# Substitutions in a minibinder against an ESX-1 secretion-associated protein

The target is an ESX-1 secretion-associated protein from Mycobacteriaceae.

Target sequence: MTDTGKNGHIAANVPTLRDVSTRLGGVADDLAALLPELKEIEAAARKSAAANTVDGSVSPIFSPLLASLSSVTKKVGDNVGQLHANVSGDAAALKKLADDMEGTDHSHGAQIAGIVTT

Starting binder sequence: MNEAEIIEDIILLIKSAKNLKEMKEALKVLKKLVKKIEKAEEDGDKEEANELAKALKKLEKIFDGISKESKNL

Predicted complex (target, then binder):
């Protein structure tokens, strides 16, 4: 049995961690972008409901429907917000791990180079 | 870090991308429903308002299911 590539594991793992972290950051950014869209969707429906009455009130026919829309948009927004927080945290944790692993390698390598030049 | 830990990180990415896709699809459905709500309001269409309320309840159930899945990440 050969136990080779221990140093190769460290070198290969850092680029993979950074790639996963970057892609998670992209997912988090896309999640965050959905929140203003949700606000616009609900606002559009409410504005339309007010615009279709003479006094700017919401017709009783549509009040239950708008309440249901608000409930759904709140649930979607809460879900998106929680996913964004989780994915952002995971991206940051993987970036920190990659930075820590790379920093240790660079410090060790710089120390060896200094020895050689003296 | 071992290969199993890297695979877990890749699985995390795959699940996160799937959850994003589900949220985007939900937003598409919401945009369609809001356009129909606006039209029903303009037309005073009570029957359409009832059908849209049913569609919103179905969508609400889908998000209840997604919320449970996101806690398992």
């Amino acid at each position: 049995m050969t136990d080779t590539g221990k140093n190769g594991h460290i070198a290969a793992n850092v680029p993979t961690l950074r790639d996963v972290s970057t892609r998670l950051g992209g997912v988090a950014d896309d999640l965050a972008a959905l929140l203003p869209e949700l606000k616009e969707i609900e606002a559009a429906a409410r504005k339309s409901a007010a615009a279709n009455t003479v006094d700017g009130s919401v017709s009783p026919i549509f009040s239950p429907l708008l309440a249901s829309l608000s409930s759904v948009t709140k649930k979607v927004g809460d879900n998106v917000g929680q996913l964004h927080a989780n994915v952002s945290g995971d991206a940051a944790a993987l970036k920190k791990l990659a930075d820590d692993m790379e920093g240790t390698d660079h410090s060790h390598g710089a120390q060896i180079a200094g020895i050689v030049t003296t | 870090m071992n290969e199993a830990e890297i695979i877990e990180d890749i699985i995390l990415l795959i699940k996160s991308a799937k959850n994003l896709k589900e949220m985007k699809e939900a937003l598409k459905v919401l945009k369609k429903l809001v356009k129909k709500i606006e039209k029903a309001e303009e037309d005073g269409d009570k029957e359409e308002a009832n059908e849209l309320a049913k569609a919103l309840k179905k969508l609400e159930k889908i998000f209840d299911g997604i919320s449970k899945e996101s806690k398992n990440l």

All structures and binding effects described here are computed predictions, and none has been measured.

## 1. V34D/A53I/I66L

With V34D/A53I/I66L, the modelled interaction gets stronger. On the binder's second helix, Ala53 only grazes target Leu65, whereas the larger Ile53 packs against both Pro64 and Leu65. On the first helix, Asp34 keeps valine's contact with target Ile41 but loses Ala45 and Leu69, and binder Leu66 merely brushes target Asn79. The added hydrophobic packing at 53 plausibly helps, although its effect is not isolated. All three substitutions are carried forward.

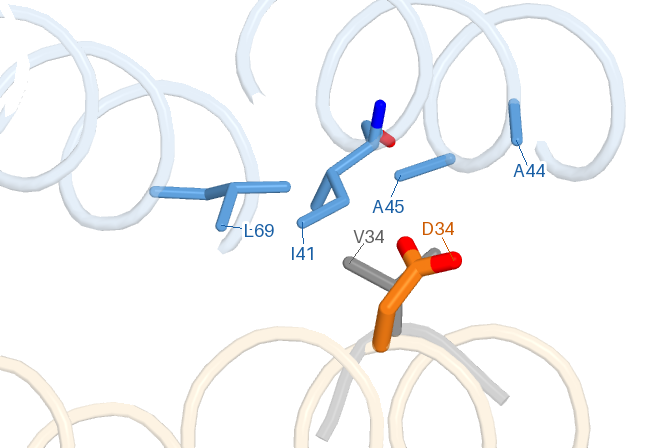
V34D is shown near target Ile41, Ala45 and Leu69, with the old side chain gray, the new one orange and target residues blue. These views use one predicted model apiece and draw its polar contacts as dashes; only those that persist from model to model count as bonds in the text.

## 2. L20M/L66F/S67N/L73D

L20M/L66F/S67N/L73D falls far behind the best design so far in the prediction and has no reliable placement on the target. Binder positions 66, 67 and 73 had little or no contact, but Leu20, in the first helix, lay against target Val27, Asp30 and Leu31. Flexible methionine may fill that site less well, though the cause is unresolved.

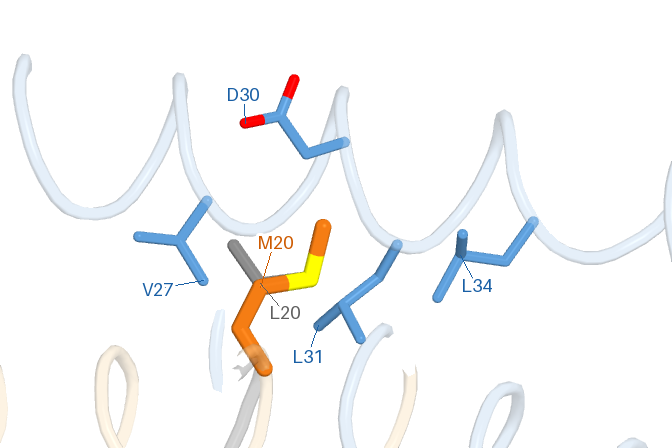
L20M is shown with target Val27, Asp30, Leu31 and Leu34.

## 3. L13Y/A49L/L56W

The modelled interface deteriorates sharply with L13Y/A49L/L56W, and no dependable complex emerges. Each substitution enlarges a binder side chain already touching the target: Leu13 at Arg23 and Leu24, Ala49 at Phe62, and Leu56 at Ser68, Leu69 and Val72. Crowding at one or more of these sites is a reasonable inference.

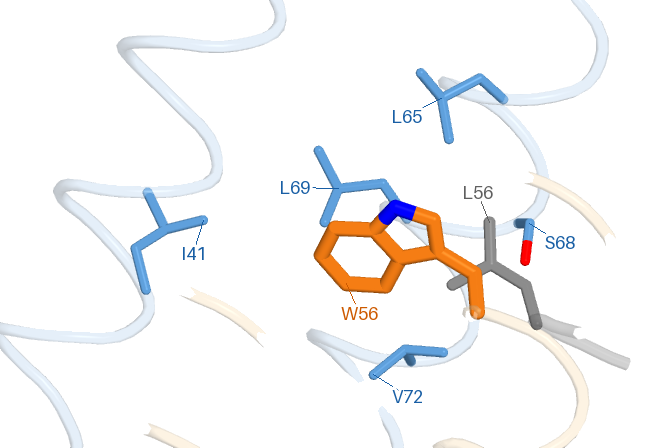
L56W is shown with target Leu65, Ser68, Leu69 and Val72.

## 4. I37V/E41N/S67I/N72Y

I37V/E41N/S67I/N72Y makes the modelled interaction much weaker. Late in the binder's first helix, Val37 meets target Ser48, Ala49 and Phe62, leaving the Leu65 and Leu69 that isoleucine covered. Binder Asn41 hydrogen-bonds to the target backbone but loses glutamate's packing on Ser48 and Ala49. Near the binder's C-terminus, Ile67 rests on target Asn79, and Tyr72 reaches Asn86 and hydrogen-bonds to Asp90. These gains apparently cannot offset the lost packing and a repulsive approach of binder Asp9 to target Asp90.

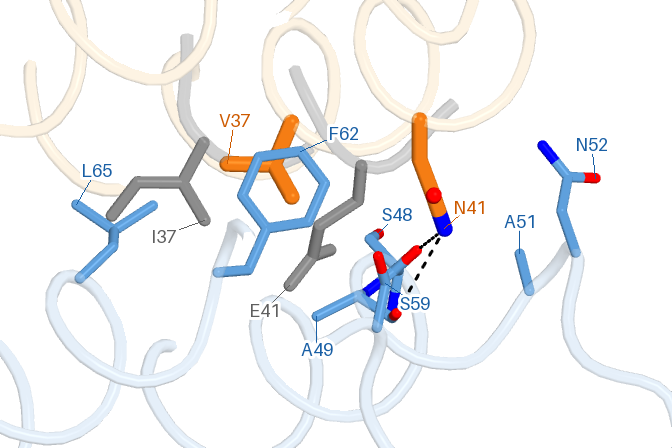
E41N and I37V are shown with target Ser48, Ala49, Phe62 and Leu65.

## 5. L52F/K57S/F63Y/N72Q

For L52F/K57S/F63Y/N72Q, the prediction is far poorer and the binder's position is uncertain. In its second helix, Leu52 had packed on target Leu65, and Phe63 on Val76 and Asn79, while positions 57 and 72 were largely free of the target. Extra bulk at 52 or a buried hydroxyl at 63 could be responsible.

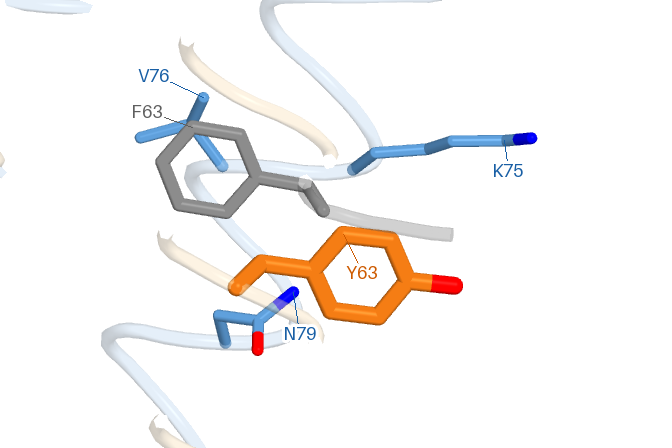
F63Y is laid onto the earlier design's pose beside target Lys75, Val76 and Asn79.

## 6. M1S/E41M/E60D/L73Q

M1S/E41M/E60D/L73Q leaves the modelled interaction essentially unchanged. Binder Met41 gives up glutamate's hydrogen bonds but retains packing on target Ser48, Ala49 and Phe62 and adds Leu66. Ser1 loses the N-terminal methionine's contacts with target Asn13, Leu17, Leu97 and Met101. Binder Asp60 preserves the hydrogen bond to target Ser71 and the salt bridge to Lys75, and position 73 stays off the interface. Gains and losses may cancel, and the mutant is not kept.

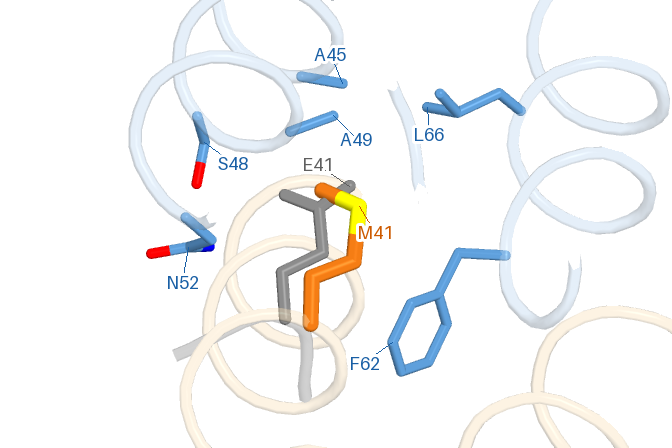
E41M is shown with target Ser48, Ala49, Phe62 and Leu66.

## 7. L13I/L30Q/K31D/E41R

L13I/L30Q/K31D/E41R comes out far behind, with no trustworthy predicted arrangement. All four positions lie on the contact face of the binder's first helix. Aspartate replaces the lysine that paired with target Glu37, glutamine replaces the leucine on target Val72, arginine brings a long charged chain toward target Phe62, and isoleucine alters the shape facing target Leu24. Charge repulsion and buried polar groups are both plausible causes.

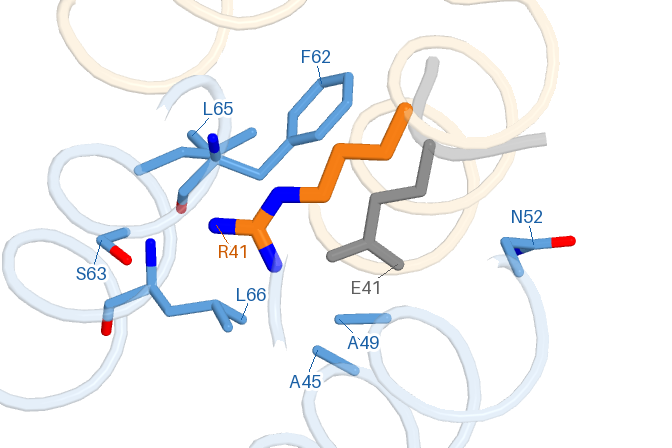
E41R is laid onto the earlier design's pose near target Ala49, Phe62, Leu65 and Leu66.

## 8. E3S/I10Y/I53N

The modelled interface holds about level with E3S/I10Y/I53N. Binder Asn53 keeps target Leu65 and trades packing on Pro64 for a hydrogen bond to Ser68, so a polar residue seems tolerable here. In the first helix, Tyr10 packs on target Thr16 and Val20, where isoleucine hardly reached, and Ser3 loses a marginal contact with His9. Binder Met1 and Ile6 also shed some hydrophobic packing. The best design so far stands.

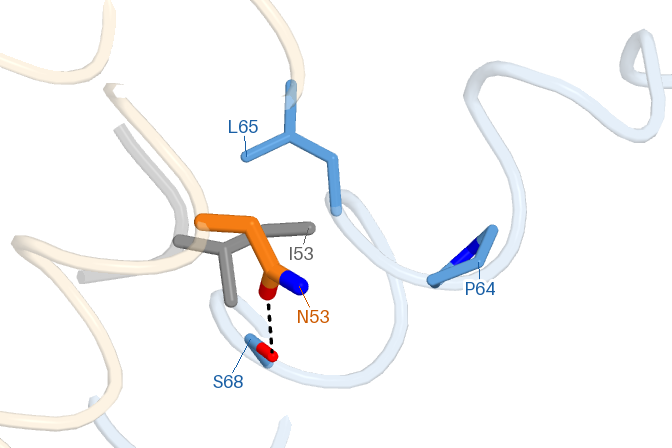
I53N is shown with target Pro64, Leu65 and Ser68.

## 9. L27V/E38I/E41M/L73Q

The modelled interface improves with L27V/E38I/E41M/L73Q. Binder Glu38 touched only target Ser48, whereas Ile38 also covers Ala44 and Ala45. One helical turn along, Met41 exchanges hydrogen bonds for wider packing on target Ala45, Ser48, Ala49, Phe62 and Leu66. Binder Val27 still meets target Glu37 and Leu38 but swaps Ile41 for Leu34, and Gln73 makes no lasting contact.

Nonpolar side chains probably suit this alanine-rich patch better than glutamates. Because E41M and L73Q also appear in the neutral mutant 6, the gain may depend on Ile38, Val27 or the combination. This mutant becomes the best design so far.

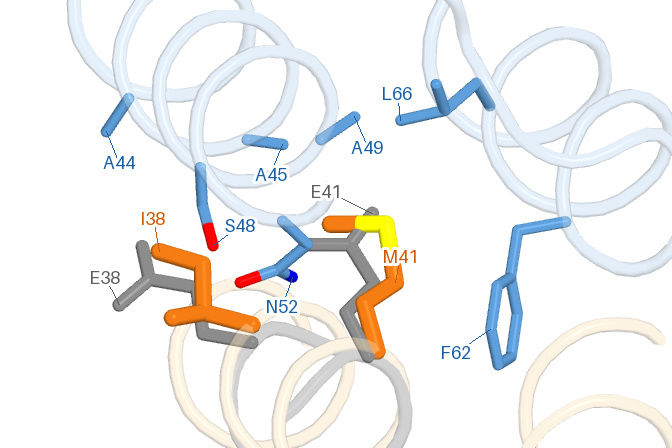
E41M and E38I are shown with target Ala44, Ala45, Ser48, Ala49, Phe62 and Leu66.

## 10. M1S/I6T/E60D

M1S/I6T/E60D makes no appreciable difference to the prediction and is not adopted. Binder Ser1 again detaches, while Thr6 replaces isoleucine's packing on target Asn13 and Leu17 with a hydrogen bond to Asn13 and contact with Thr16. Binder Asp60 again holds target Ser71 and Lys75. The binder's N-terminal hydrophobic contacts therefore appear dispensable.

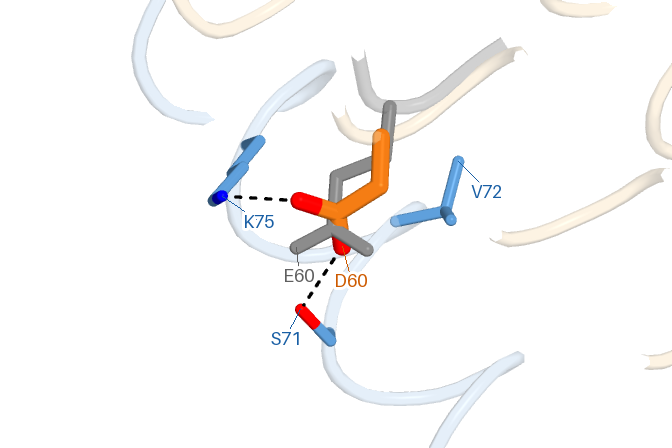
E60D is shown with target Ser71, Val72 and Lys75.

## 11. M1I/S16E/L59N/E60Y

With M1I/S16E/L59N/E60Y, the modelled interaction is much weaker and no convincing pose is found. Unlike aspartate, tyrosine at binder position 60 cannot form a salt bridge with target Lys75. Asn59 removes a leucine from target Val72, and Glu16 places a charge where serine sat near target Leu24, Val27 and Val87. Any of these seems likelier to matter than the change at the tolerant N-terminus.

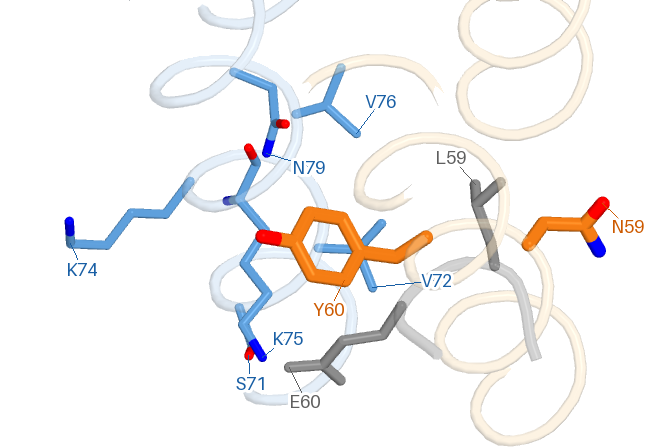
E60Y and L59N are laid onto the earlier design's pose beside target Ser71, Val72, Lys75 and Val76.

## 12. K24E/L30V/D34N

K24E/L30V/D34N causes a large deterioration of the modelled interface, and the binder sits differently. Its Lys24 paired with target Asp30, whereas Glu24 pairs with Arg23. Binder Val30 meets target Leu34 in place of Val72 and Val76, and Asn34 keeps Ile41 while adding a hydrogen bond to Glu37. Charge reversal and a shorter hydrophobic side chain may together displace the first helix.

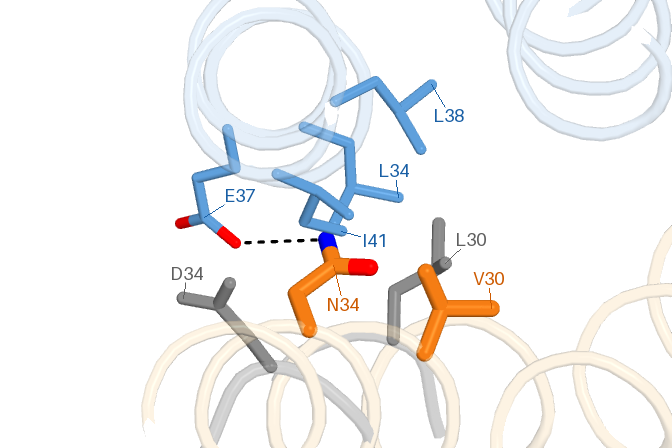
D34N and L30V are shown with target Leu34, Glu37, Leu38 and Ile41, with the old binder laid onto the new pose.

## 13. L13V/V27I/L30V/I38S

The prediction puts L13V/V27I/L30V/I38S far behind. Binder Val30 again leaves target Val72 and Val76, this time for Ile41, and Ser38 loses isoleucine's packing on Ala44 and Ala45. Binder Ile27 exchanges target Glu37 for Val76, while Val13 keeps leucine's partners. Reduced hydrophobic coverage at 30 and 38 is a likely explanation, although neither change is tested alone.

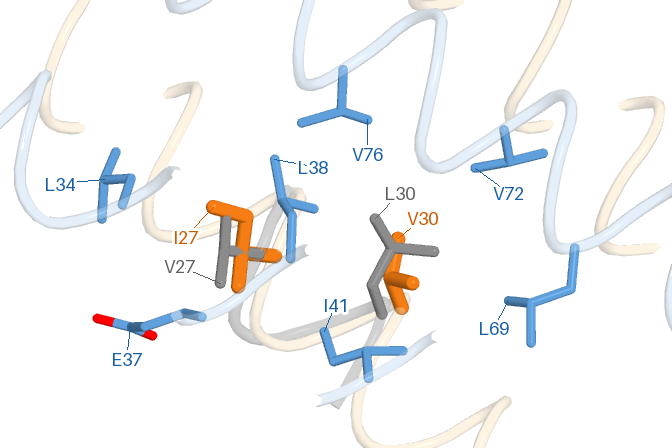
V27I and L30V are shown with target Leu34, Leu38, Ile41, Val72 and Val76.

## 14. L13N/K31R/E60D

The modelled interaction gets weaker with L13N/K31R/E60D. Binder Asn13 only skims target Val20, Arg23 and Leu24, where leucine packed, and nearby Ile6 loses its contacts with target Asn13 and Leu17. Binder Arg31 retains the salt bridge to target Glu37 and adds one to Glu40. Since Asp60 keeps its partners and occurs in both neutral mutants 6 and 10, the polar residue at 13 is the leading suspect.

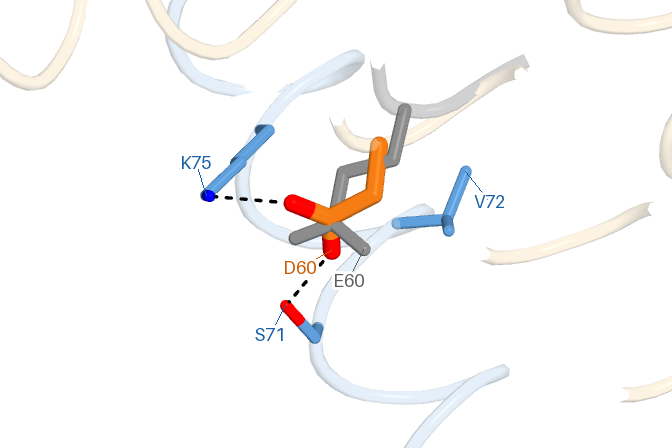
E60D is shown beside target Ser71, Val72 and Lys75.

## 15. A40S/L56F/F63L

A40S/L56F/F63L comes out behind in the prediction. In the binder's second helix, Phe56 adds target Leu65 to leucine's contacts, but Leu63 keeps only Val76 and loses Asn79. Binder Glu60, lying between them, loses its salt bridge to target Lys75. Ser40, like alanine, scarcely reaches target Phe62. Moving the aromatic ring may unsettle this helix despite the extra packing.

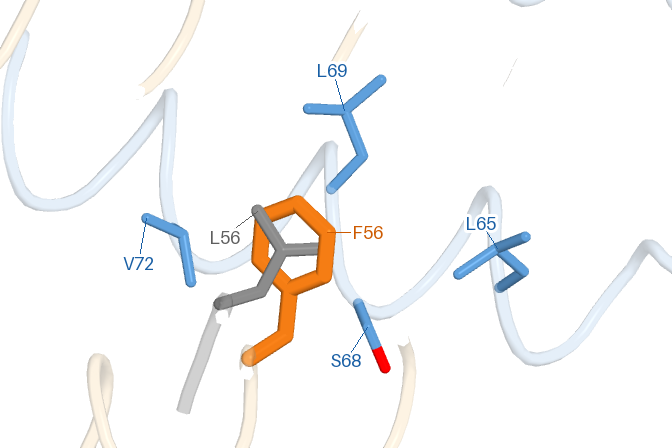
L56F is shown with target Leu65, Ser68, Leu69 and Val72.

## 16. M1S/L12M/L20I

M1S/L12M/L20I weakens the modelled interaction greatly. Binder Met12 loses leucine's contact with target Asp90, and Ile20 keeps Val27 and Leu31 but exchanges Asp30 for Leu83. Binder Leu13 also comes off target Val20 and Arg23. Ser1 detaches, as it did without net cost earlier, so altered side-chain shape at 12 or 20 probably disturbs the first helix's fit.

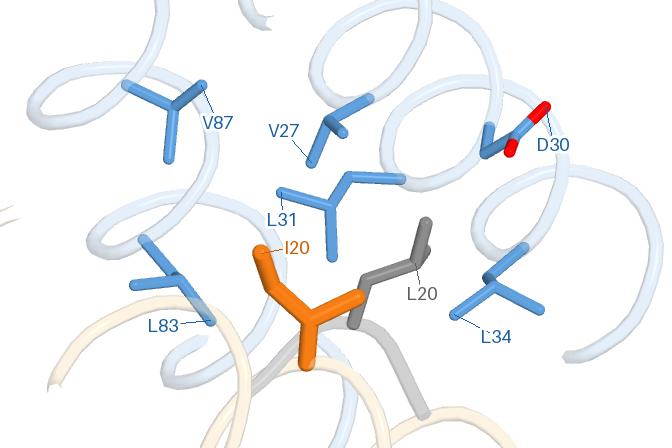
L20I is shown with target Val27, Asp30, Leu31 and Leu83.

## Final design and target preferences

The best design overall is mutant 9, which differs from the start by L27V/V34D/E38I/E41M/A53I/I66L/L73Q. It comes out ahead of the starting binder, and its interface is predicted with confidence.

Final binder sequence: MNEAEIIEDIILLIKSAKNLKEMKEAVKVLKKLDKKIIKAMEDGDKEEANELIKALKKLEKIFDGLSKESKNQ

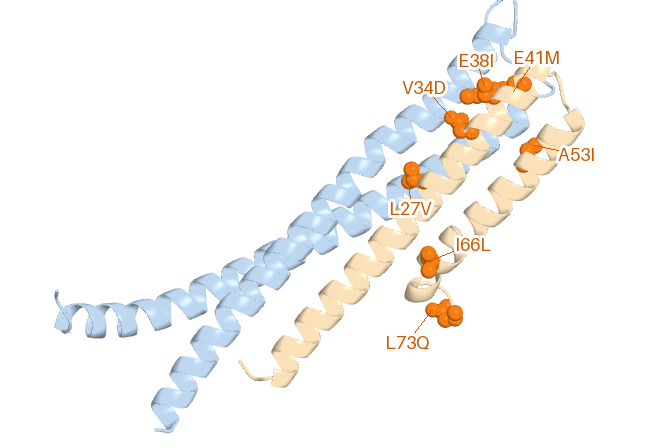
The final complex is shown with the target pale blue, the binder pale orange and side chains that differ from the start as orange spheres.

The predictions favor a long hydrophobic face across both binder helices, although substitutions always came in groups and individual roles are inferred. Leucine is preferred at binder position 13 against target Val20 and Leu24, at 20 against Val27 and Leu31, and at 30 and 56 around Val72, with phenylalanine at 63 against Val76. Nonpolar Ile38 and Met41 suit the target surface from Ala44 to Ala49, with Met41 extending to Phe62 and Leu66.

Complementary charges accompany this packing: binder Lys24 faces target Asp30, Lys31 faces Glu37, and glutamate or aspartate at 60 faces Lys75. Binder positions 1, 6, 53 and 73 appear more permissive. The predictions argue against reversing these charges, shortening the hydrophobic side chains at 13, 30 and 37 or making them polar, and placing large rings at 13 or 56.